A lysine sits at the end of a helix in the target, a colicin D immunity protein domain-containing protein from bacteria. It offers a binder both a positive charge and a hydrocarbon stem to lean against. The binder here is a nanobody, numbered sequentially along its chain, as is the target. Every structure and binding outcome below is computed, and none comes from an experiment.

Target sequence: MNLSKKYQELIVLLTQFLNGTLDADVLQKFVWEIIDYFSSAEKRDLPPVEEFEKVFWYVVWEVQHLATEDHLDDGTAQRELKEALAFLKGERSFPEEYIGRRP

Starting nanobody: QVQLVESGGGLVQSGDSLRLSCTASGRINDDSLLGWYRQAPGKRRELVADIILQTVIDYADSVKGRFTISRDNTKDTVYLQMNSLKPEDTAVYYCNAKILEELKKYWGKGTQVTVSS

In silico complex, binder last:
């Protein structure tokens, strides 16, 4: 699994979701498959952690959390996901106190 | 290293159209976030539009329905089609490329667009 490609895909899918052109189920499945892959693999078989991964995992966990509580479509979640997209795009500084780790 | 060269700016009248082009030298793949920004005198630089993979990501509210960002798949070129130009669109327009996995940003030198009433 190539996380740099998944990062670009996350930007695209999140954009499509926020614009109303992607079903929430598609976004949820995307993040779940990434989480499942990293949860199931042996740690020594995984690639070294890259610097961009902190922002990536922060957003992945945010999407997964909102999806499992069936909150992806509410107005507060929409605002949080727009900010998450801004972090991914480098438009907004990612706070140092925020956490984004592999499972 | 990436170098970005903008072209297509100029002086036009209100209601006119212009097409800006930005050509990249070096490695800009479809995994780069490409965009147009503008800076009017006395104002901060603002996002106009951006695109990744062939998916338009955002437009500034002030340009929605009038401007279109696009990318040529066979060239490292991004375009901004600007229709129904207004005096408030007067600015220096900058091309930007972000290589997200390397956390690197590149800027062009800018091209002036001036819209007279």
């Amino acid at each position: 699994m190539n996380l740099s490609k998944k990062y670009q895909e996350l930007i695209v899918l999140l954009t499509q979701f926020l614009n109303g052109t992607l079903d929430a189920d598609v976004l949820q499945k995307f993040v779940w498959e990434i989480i499942d892959y990293f949860s199931s693999a042996e740690k020594r078989d995984l690639p070294p952690v890259e610097e961009f991964e902190k922002v990536f995992w922060y957003v992945v966990w945010e999407v997964q959390h909102l999806a499992t509580e069936d909150h992806l479509d509410d107005g507060t979640a929409q605002r949080e996901l727009k900010e998450a997209l801004a972090f991914l795009k480098g438009e907004r500084s990612f706070p140092e106190e925020y956490i984004g780790r592999r499972p | 290293q990436v170098q970005l060269v903008e072209s297509g700016g100029g002086l036009v009248q209100s209601g006119d159209s212009l097409r800006l082009s930005c050509t990249a030298s070096g490695r800009i793949n479809d995994d780069s976030l490409l965009g147009w920004y503008r800076q009017a005198p006395g104002k901060r630089r603002e996002l106009v539009a951006d695109i990744i993979l062939q998916t338009v990501i955002d437009y500034a509210d002030s340009v929605k329905g009038r401007f279109t960002i696009s990318r040529d798949n066979t060239k490292d070129t991004v375009y901004l089609q600007m229709n129904s130009l207004k005096p408030e669109d007067t600015a220096v327009y900058y091309c930007n490329a972000k290589i997200l996995e390397e956390l690197k940003k590149y800027w062009g030198k800018g091209t002036q667009v001036t819209v007279s009433s």

That lysine is K89, followed by a loop containing G90 and E91. The site also includes a helix bearing S4, Y7, Q8, I11, V12 and T15. Each design makes one mutation in the incumbent, the best nanobody so far.

## Design 1: position 33

Binder L33, in CDR1, rests against target K89. Is L to F at position 33 a predicted improvement for binding?

Prediction: No, it is a large step backward. The variant has no reliable pose, so the ring may be too bulky here.

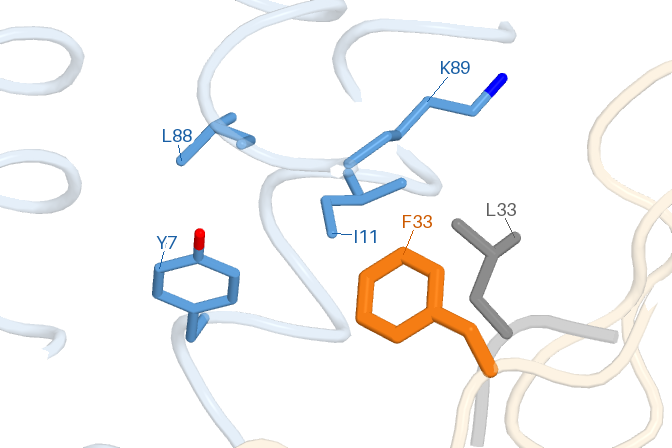
L to F at position 33 near target Y7, I11, L88 and K89, with the old side chain gray, the new one orange and the target blue. The close-ups each come from a single predicted structure, whose polar contacts are dashed; some don't hold up in repeat predictions, and the text doesn't count them.

## Design 2: position 58

Binder D58, in CDR2, only grazes target K89. Can D to N at position 58 be regarded as beneficial?

Prediction: No, it is detrimental, and the pose becomes uncertain. The amide may give up an attraction to the lysine while offering nothing in return.

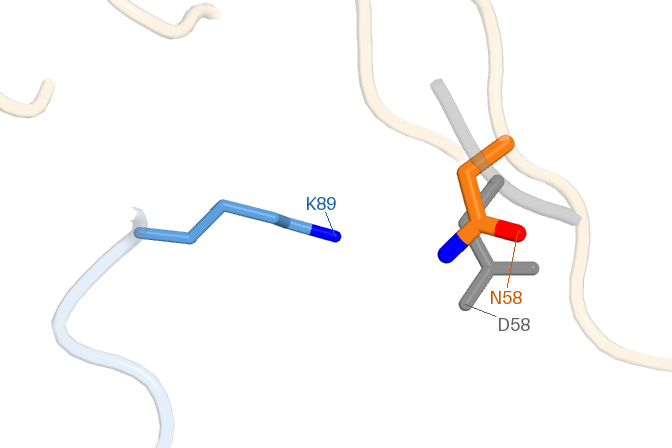
D to N at position 58 near target K89, overlaid on the earlier pose.

## Design 3: position 100

Binder L100, in CDR3, lies against target Y7. Would L to F at position 100 change predicted binding?

Prediction: Yes, it becomes much stronger, and this design is the new incumbent. F100 reaches target Y7, Q8 and I11, probably because a flat ring covers more of the helix. The nanobody shifts, bringing its L47 onto target E91 and its I52 and V56 onto target V12. Binder D31 and Y37 lose their hydrogen bonds to target Q8 and E91, respectively.

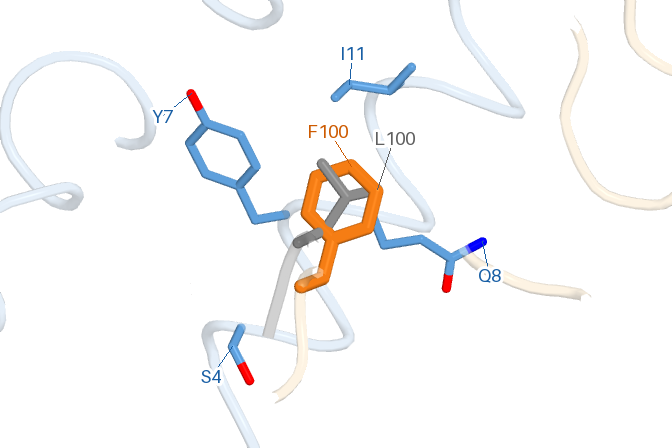
L to F at position 100 near target Y7, Q8 and I11, with the old binder overlaid on the new pose.

## Design 4: position 105

Binder K105, in CDR3, has no lasting target contact in the incumbent. Is the target expected to be bound less tightly after K to R at position 105?

Prediction: No, about equally tightly, so the incumbent stays. R105 touches target G90 and hydrogen-bonds to its backbone, while binder K98 leaves target K89. The changes may cancel.

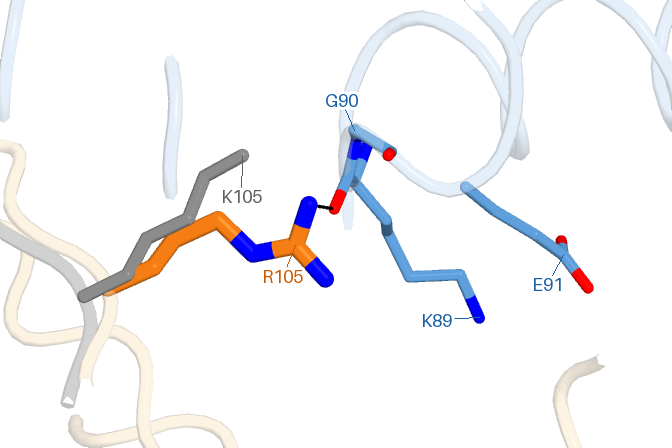
K to R at position 105 near target K89, G90 and E91.

## Design 5: position 56

Binder V56, in CDR2, sits against target V12, T15 and Q16. Does V to I at position 56 improve predicted binding?

Prediction: No, binding declines sharply, and no dependable pose emerges. The fit may be too close for even one extra carbon.

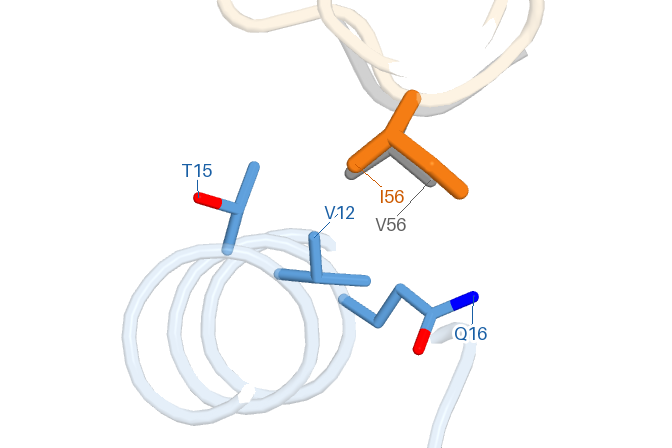
V to I at position 56 near target V12, T15 and Q16.

## Design 6: position 33

Binder L33 still contacts target K89. With F100 present, does L to F at position 33 tend to improve or spoil predicted binding?

Prediction: It spoils it badly. The variant again lacks a credible pose, suggesting that the shift has made no room for a ring.

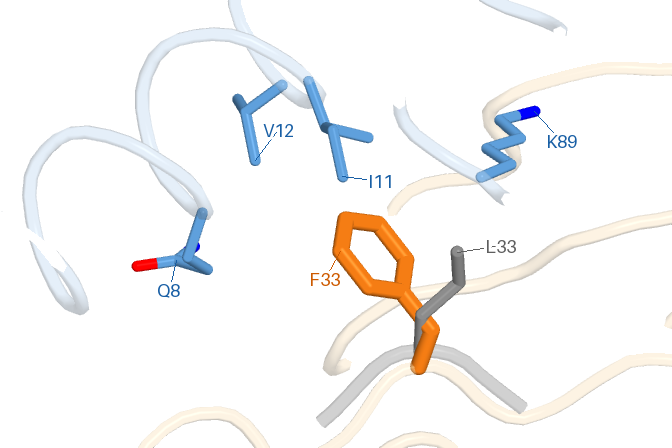
L to F at position 33 near target Q8, I11, V12 and K89, overlaid on the earlier pose.

## Design 7: position 98

Binder K98, in CDR3, lies against target K89. Is K to L at position 98 a predicted improvement over the incumbent?

Prediction: Yes, an improvement, and it is carried forward. L98 only brushes target I11, L88 and K89, so the benefit may come from removing a positive charge beside another. Binder K105 gains hydrogen bonds to the backbone of target K89 and G90, L103 meets target Y7, and D50 no longer sits near the like charge of target E91.

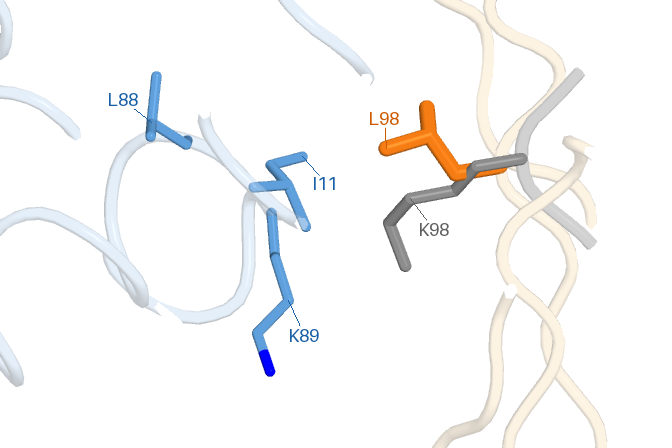
K to L at position 98 near target I11, L88 and K89.

## Design 8: position 100

Binder F100 covers target Y7, Q8 and I11. Can F to I at position 100 be regarded as beneficial?

Prediction: No, it is highly detrimental. I100 keeps target Y7 and Q8 but trades I11 for F52. The pose shifts, and binder I52 and L53 leave target V12. A branched chain seems a poor substitute for the ring.

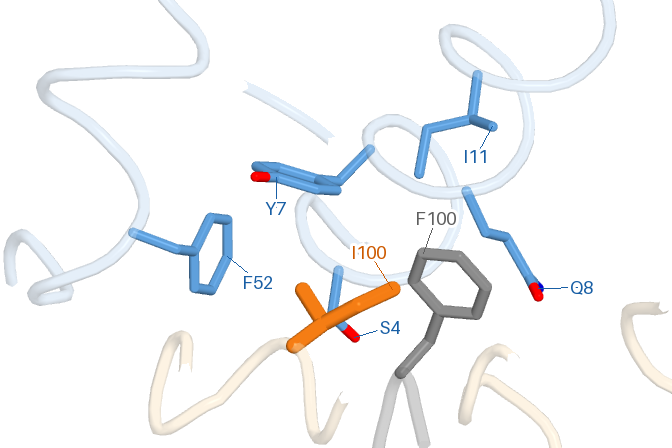
F to I at position 100 near target Y7, Q8, I11 and F52.

## Design 9: position 100

Binder F100 retains its contacts with target Y7, Q8 and I11. Would F to M at position 100 alter predicted binding?

Prediction: Yes, it becomes much weaker. M100 touches target S4, Y7 and Q8 but misses I11. The nanobody moves, and its L53 and V56 come off target V12. A flexible chain may anchor the pose less well.

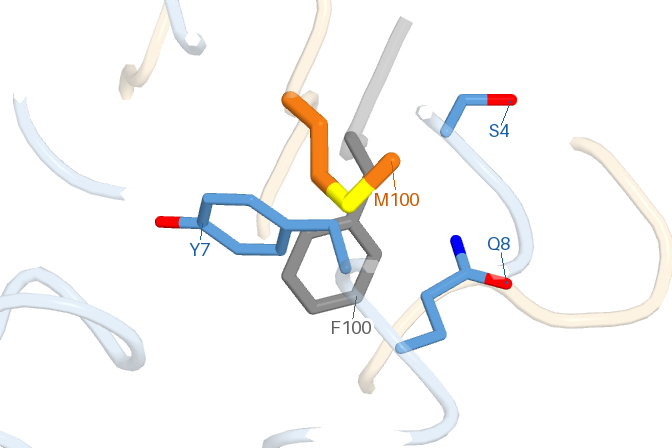
F to M at position 100 near target S4, Y7 and Q8, with the old binder overlaid on the new pose.

## Design 10: position 30

Binder D30, in CDR1, makes no consistent target contact. Is the target expected to be held less tightly after D to S at position 30?

Prediction: No, about equally tightly, and the mutation is not kept. S30 also stays clear of the target, which probably explains the indifference.

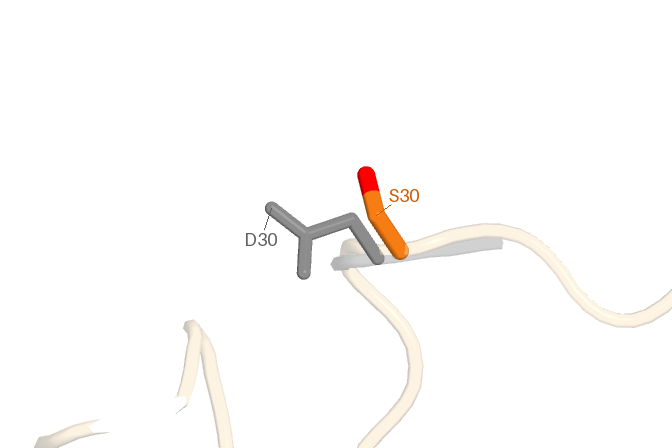
D to S at position 30, with no target residue near enough to draw.

## Design 11: position 56

Binder V56 nestles against target V12, T15 and Q16. Compared with the incumbent, does V to K at position 56 improve predicted binding?

Prediction: No, binding declines steeply, leaving no trustworthy pose. Like isoleucine, lysine may be too large, and it also brings a charge to the nonpolar target V12.

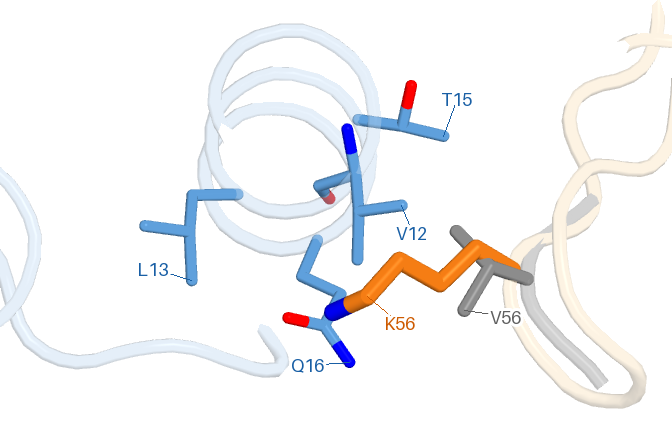
V to K at position 56 near target V12, T15 and Q16, overlaid on the earlier pose.

## Design 12: position 103

Binder L103, in CDR3, touches target S4, Y7 and F52. Does L to M at position 103 tend to help or spoil predicted binding?

Prediction: It helps, and this design becomes the incumbent. M103 has the same partners, and binder R44 comes near the like charge of target R92, so the contacts do not explain the gain. Methionine may simply mould better to the aromatic rings.

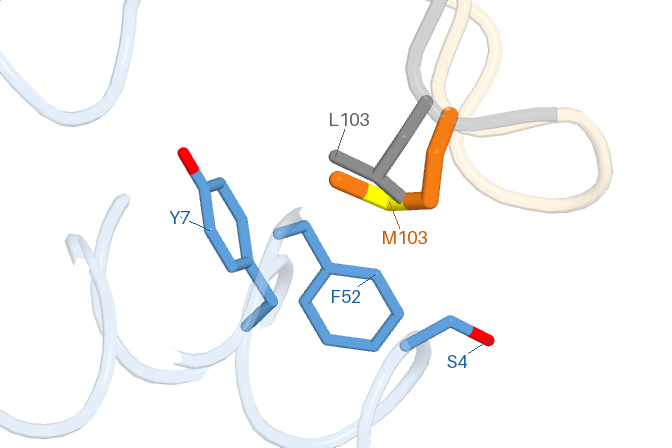
L to M at position 103 near target S4, Y7 and F52.

## Design 13: position 100

Binder F100 spans target Y7, Q8 and I11. With L98 and M103 present, is F to L at position 100 a predicted improvement?

Prediction: No, it is a major step backward. L100 reaches only target Y7, the pose shifts, and binder L47 and I52 lose target E91 and V12, respectively. The later mutations apparently cannot stand in for the ring.

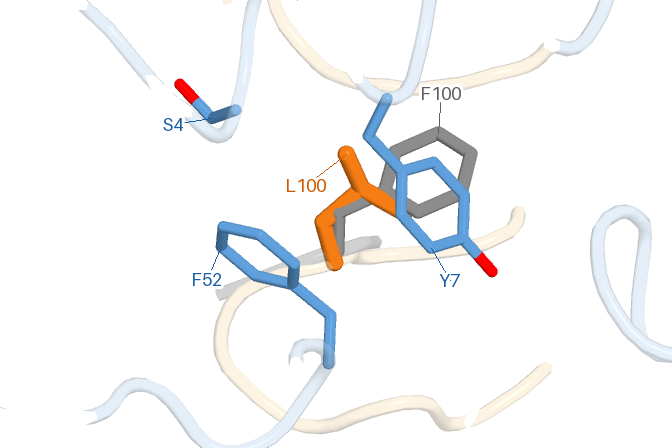
F to L at position 100 near target S4, Y7 and F52, with the old binder overlaid on the new pose.

## Design 14: position 100

Binder F100 lies across target Y7, Q8 and I11. Can F to V at position 100 be considered beneficial?

Prediction: No, it is very detrimental. In a shifted pose, V100 touches target S4, Y7, Q8 and F52 but not I11. A longer roster of neighbours seems not to make up for a poorer fit.

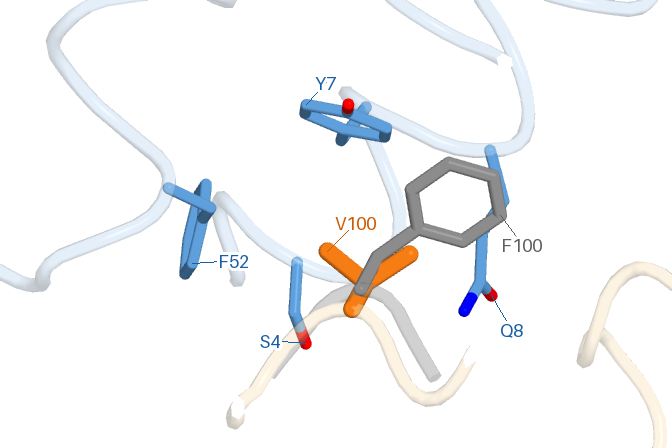
F to V at position 100 near target S4, Y7, Q8 and F52, with the old binder overlaid on the new pose.

## Design 15: position 100

Binder F100 meets target Y7, Q8 and I11. Now that M103 is present, would F to M at position 100 change predicted binding?

Prediction: Yes, it becomes weaker, though the drop is smaller than in design 9. M100 retains only target Q8, and the lost packing on Y7 and I11 is the likely cost.

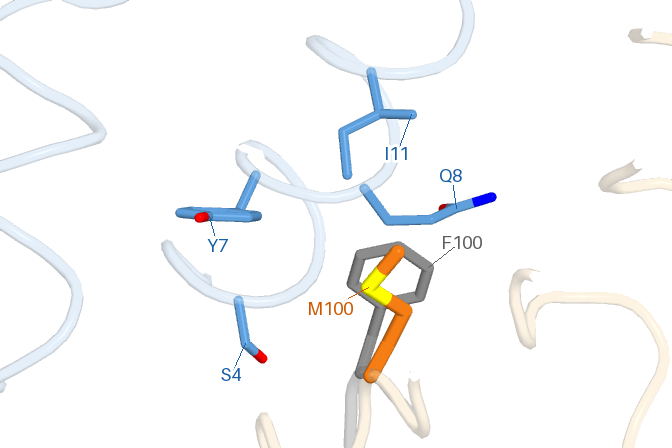
F to M at position 100 near target S4, Y7, Q8 and I11.

## Design 16: position 58

In the incumbent, binder D58 forms a salt bridge with target K89. Is the target expected to be bound less tightly after D to M at position 58?

Prediction: No, about equally tightly, so D58 stays. M58 rests on target T15 and L18. That packing may repay the lost charge in a way asparagine could not.

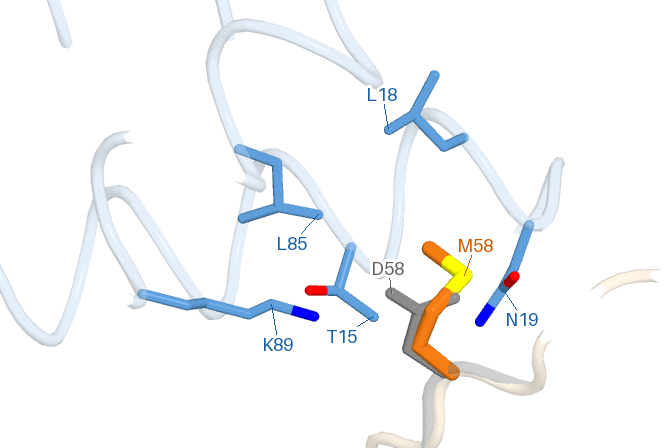
D to M at position 58 near target T15, L18 and K89.

## Design 17: position 100

Binder F100 presses on target Y7, Q8 and I11. Does F to W at position 100 improve predicted binding?

Prediction: No, binding declines greatly. W100 keeps the same partners and binder D31 gains contact with target Q8, so the contacts do not account for the loss. The larger ring system may fit awkwardly.

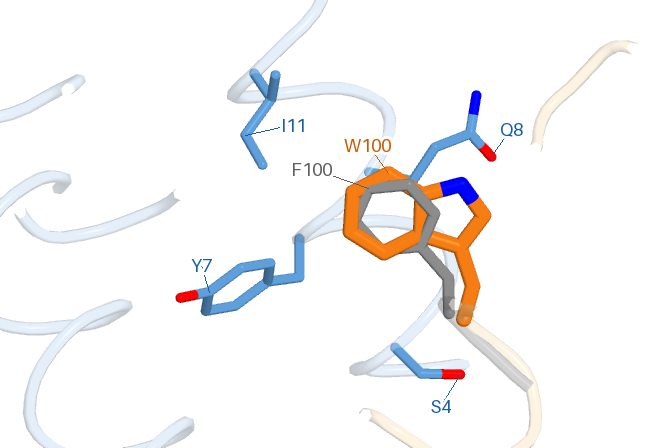
F to W at position 100 near target Y7, Q8 and I11.

## Design 18: position 33

Binder L33 leans on target K89. Does L to Y at position 33 tend to improve or spoil predicted binding?

Prediction: It spoils it severely. Y33 still touches target K89, and binder D58 gains contacts with target T15 and N19. However, binder L47 leaves target E91, while L53 and V56 leave target V12. As with phenylalanine, bulk is the likely problem.

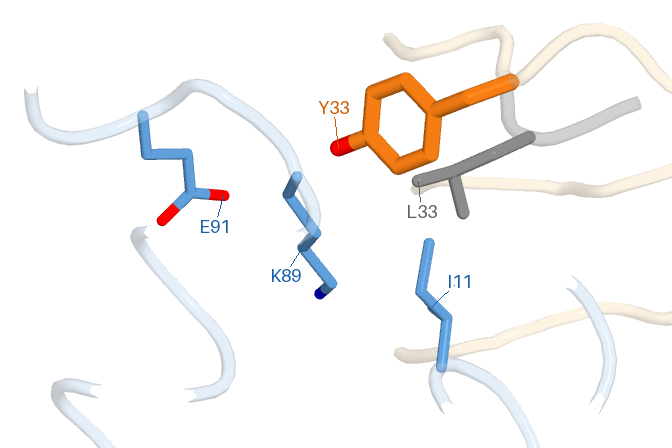
L to Y at position 33 near target I11, K89 and E91.

## Design 19: position 105

Binder K105 hydrogen-bonds to the backbone of target K89 and G90. Is K to N at position 105 a predicted improvement?

Prediction: No, it is on par, and the incumbent stands. N105 keeps the bond to target K89, suggesting that a positive charge is dispensable here.

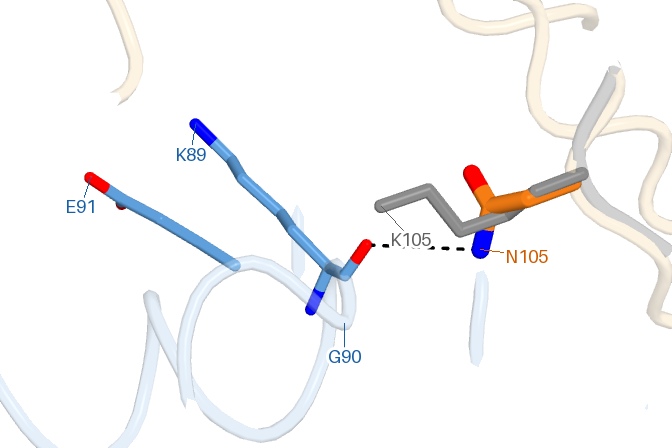
K to N at position 105 near target K89, G90 and E91.

## What the target wants

The best design overall is design 12, which combines L to F at position 100, K to L at position 98 and L to M at position 103. It is predicted to bind far better than the starting nanobody, with a confidently modelled interface.

Final nanobody: QVQLVESGGGLVQSGDSLRLSCTASGRINDDSLLGWYRQAPGKRRELVADIILQTVIDYADSVKGRFTISRDNTKDTVYLQMNSLKPEDTAVYYCNALIFEEMKKYWGKGTQVTVSS

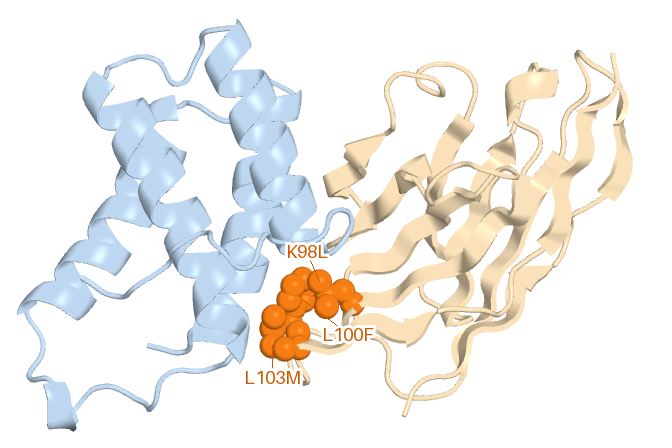
The final complex, with the target pale blue, the binder pale orange and the side chains that differ from the start shown as orange spheres.

The predictions favor a closely fitted, largely nonpolar surface against the target's helix. Binder position 100 wants phenylalanine across target Y7, Q8 and I11, since every aliphatic alternative tried, and tryptophan too, fares worse. Position 103 favors methionine over leucine beside target Y7 and F52. Position 56 favors a compact valine, which joins binder I52 and L53 around target V12.

Around target K89, the predictions favor leucine at binder positions 33 and 98. Binder D50 and D58 form salt bridges with that lysine, although methionine serves about as well at 58. Position 105 accepts any of the hydrogen-bond donors tried, and position 30 appears to matter little. The predictions argue against aromatic rings at 33, larger side chains at 56, asparagine at 58 and lysine at 98.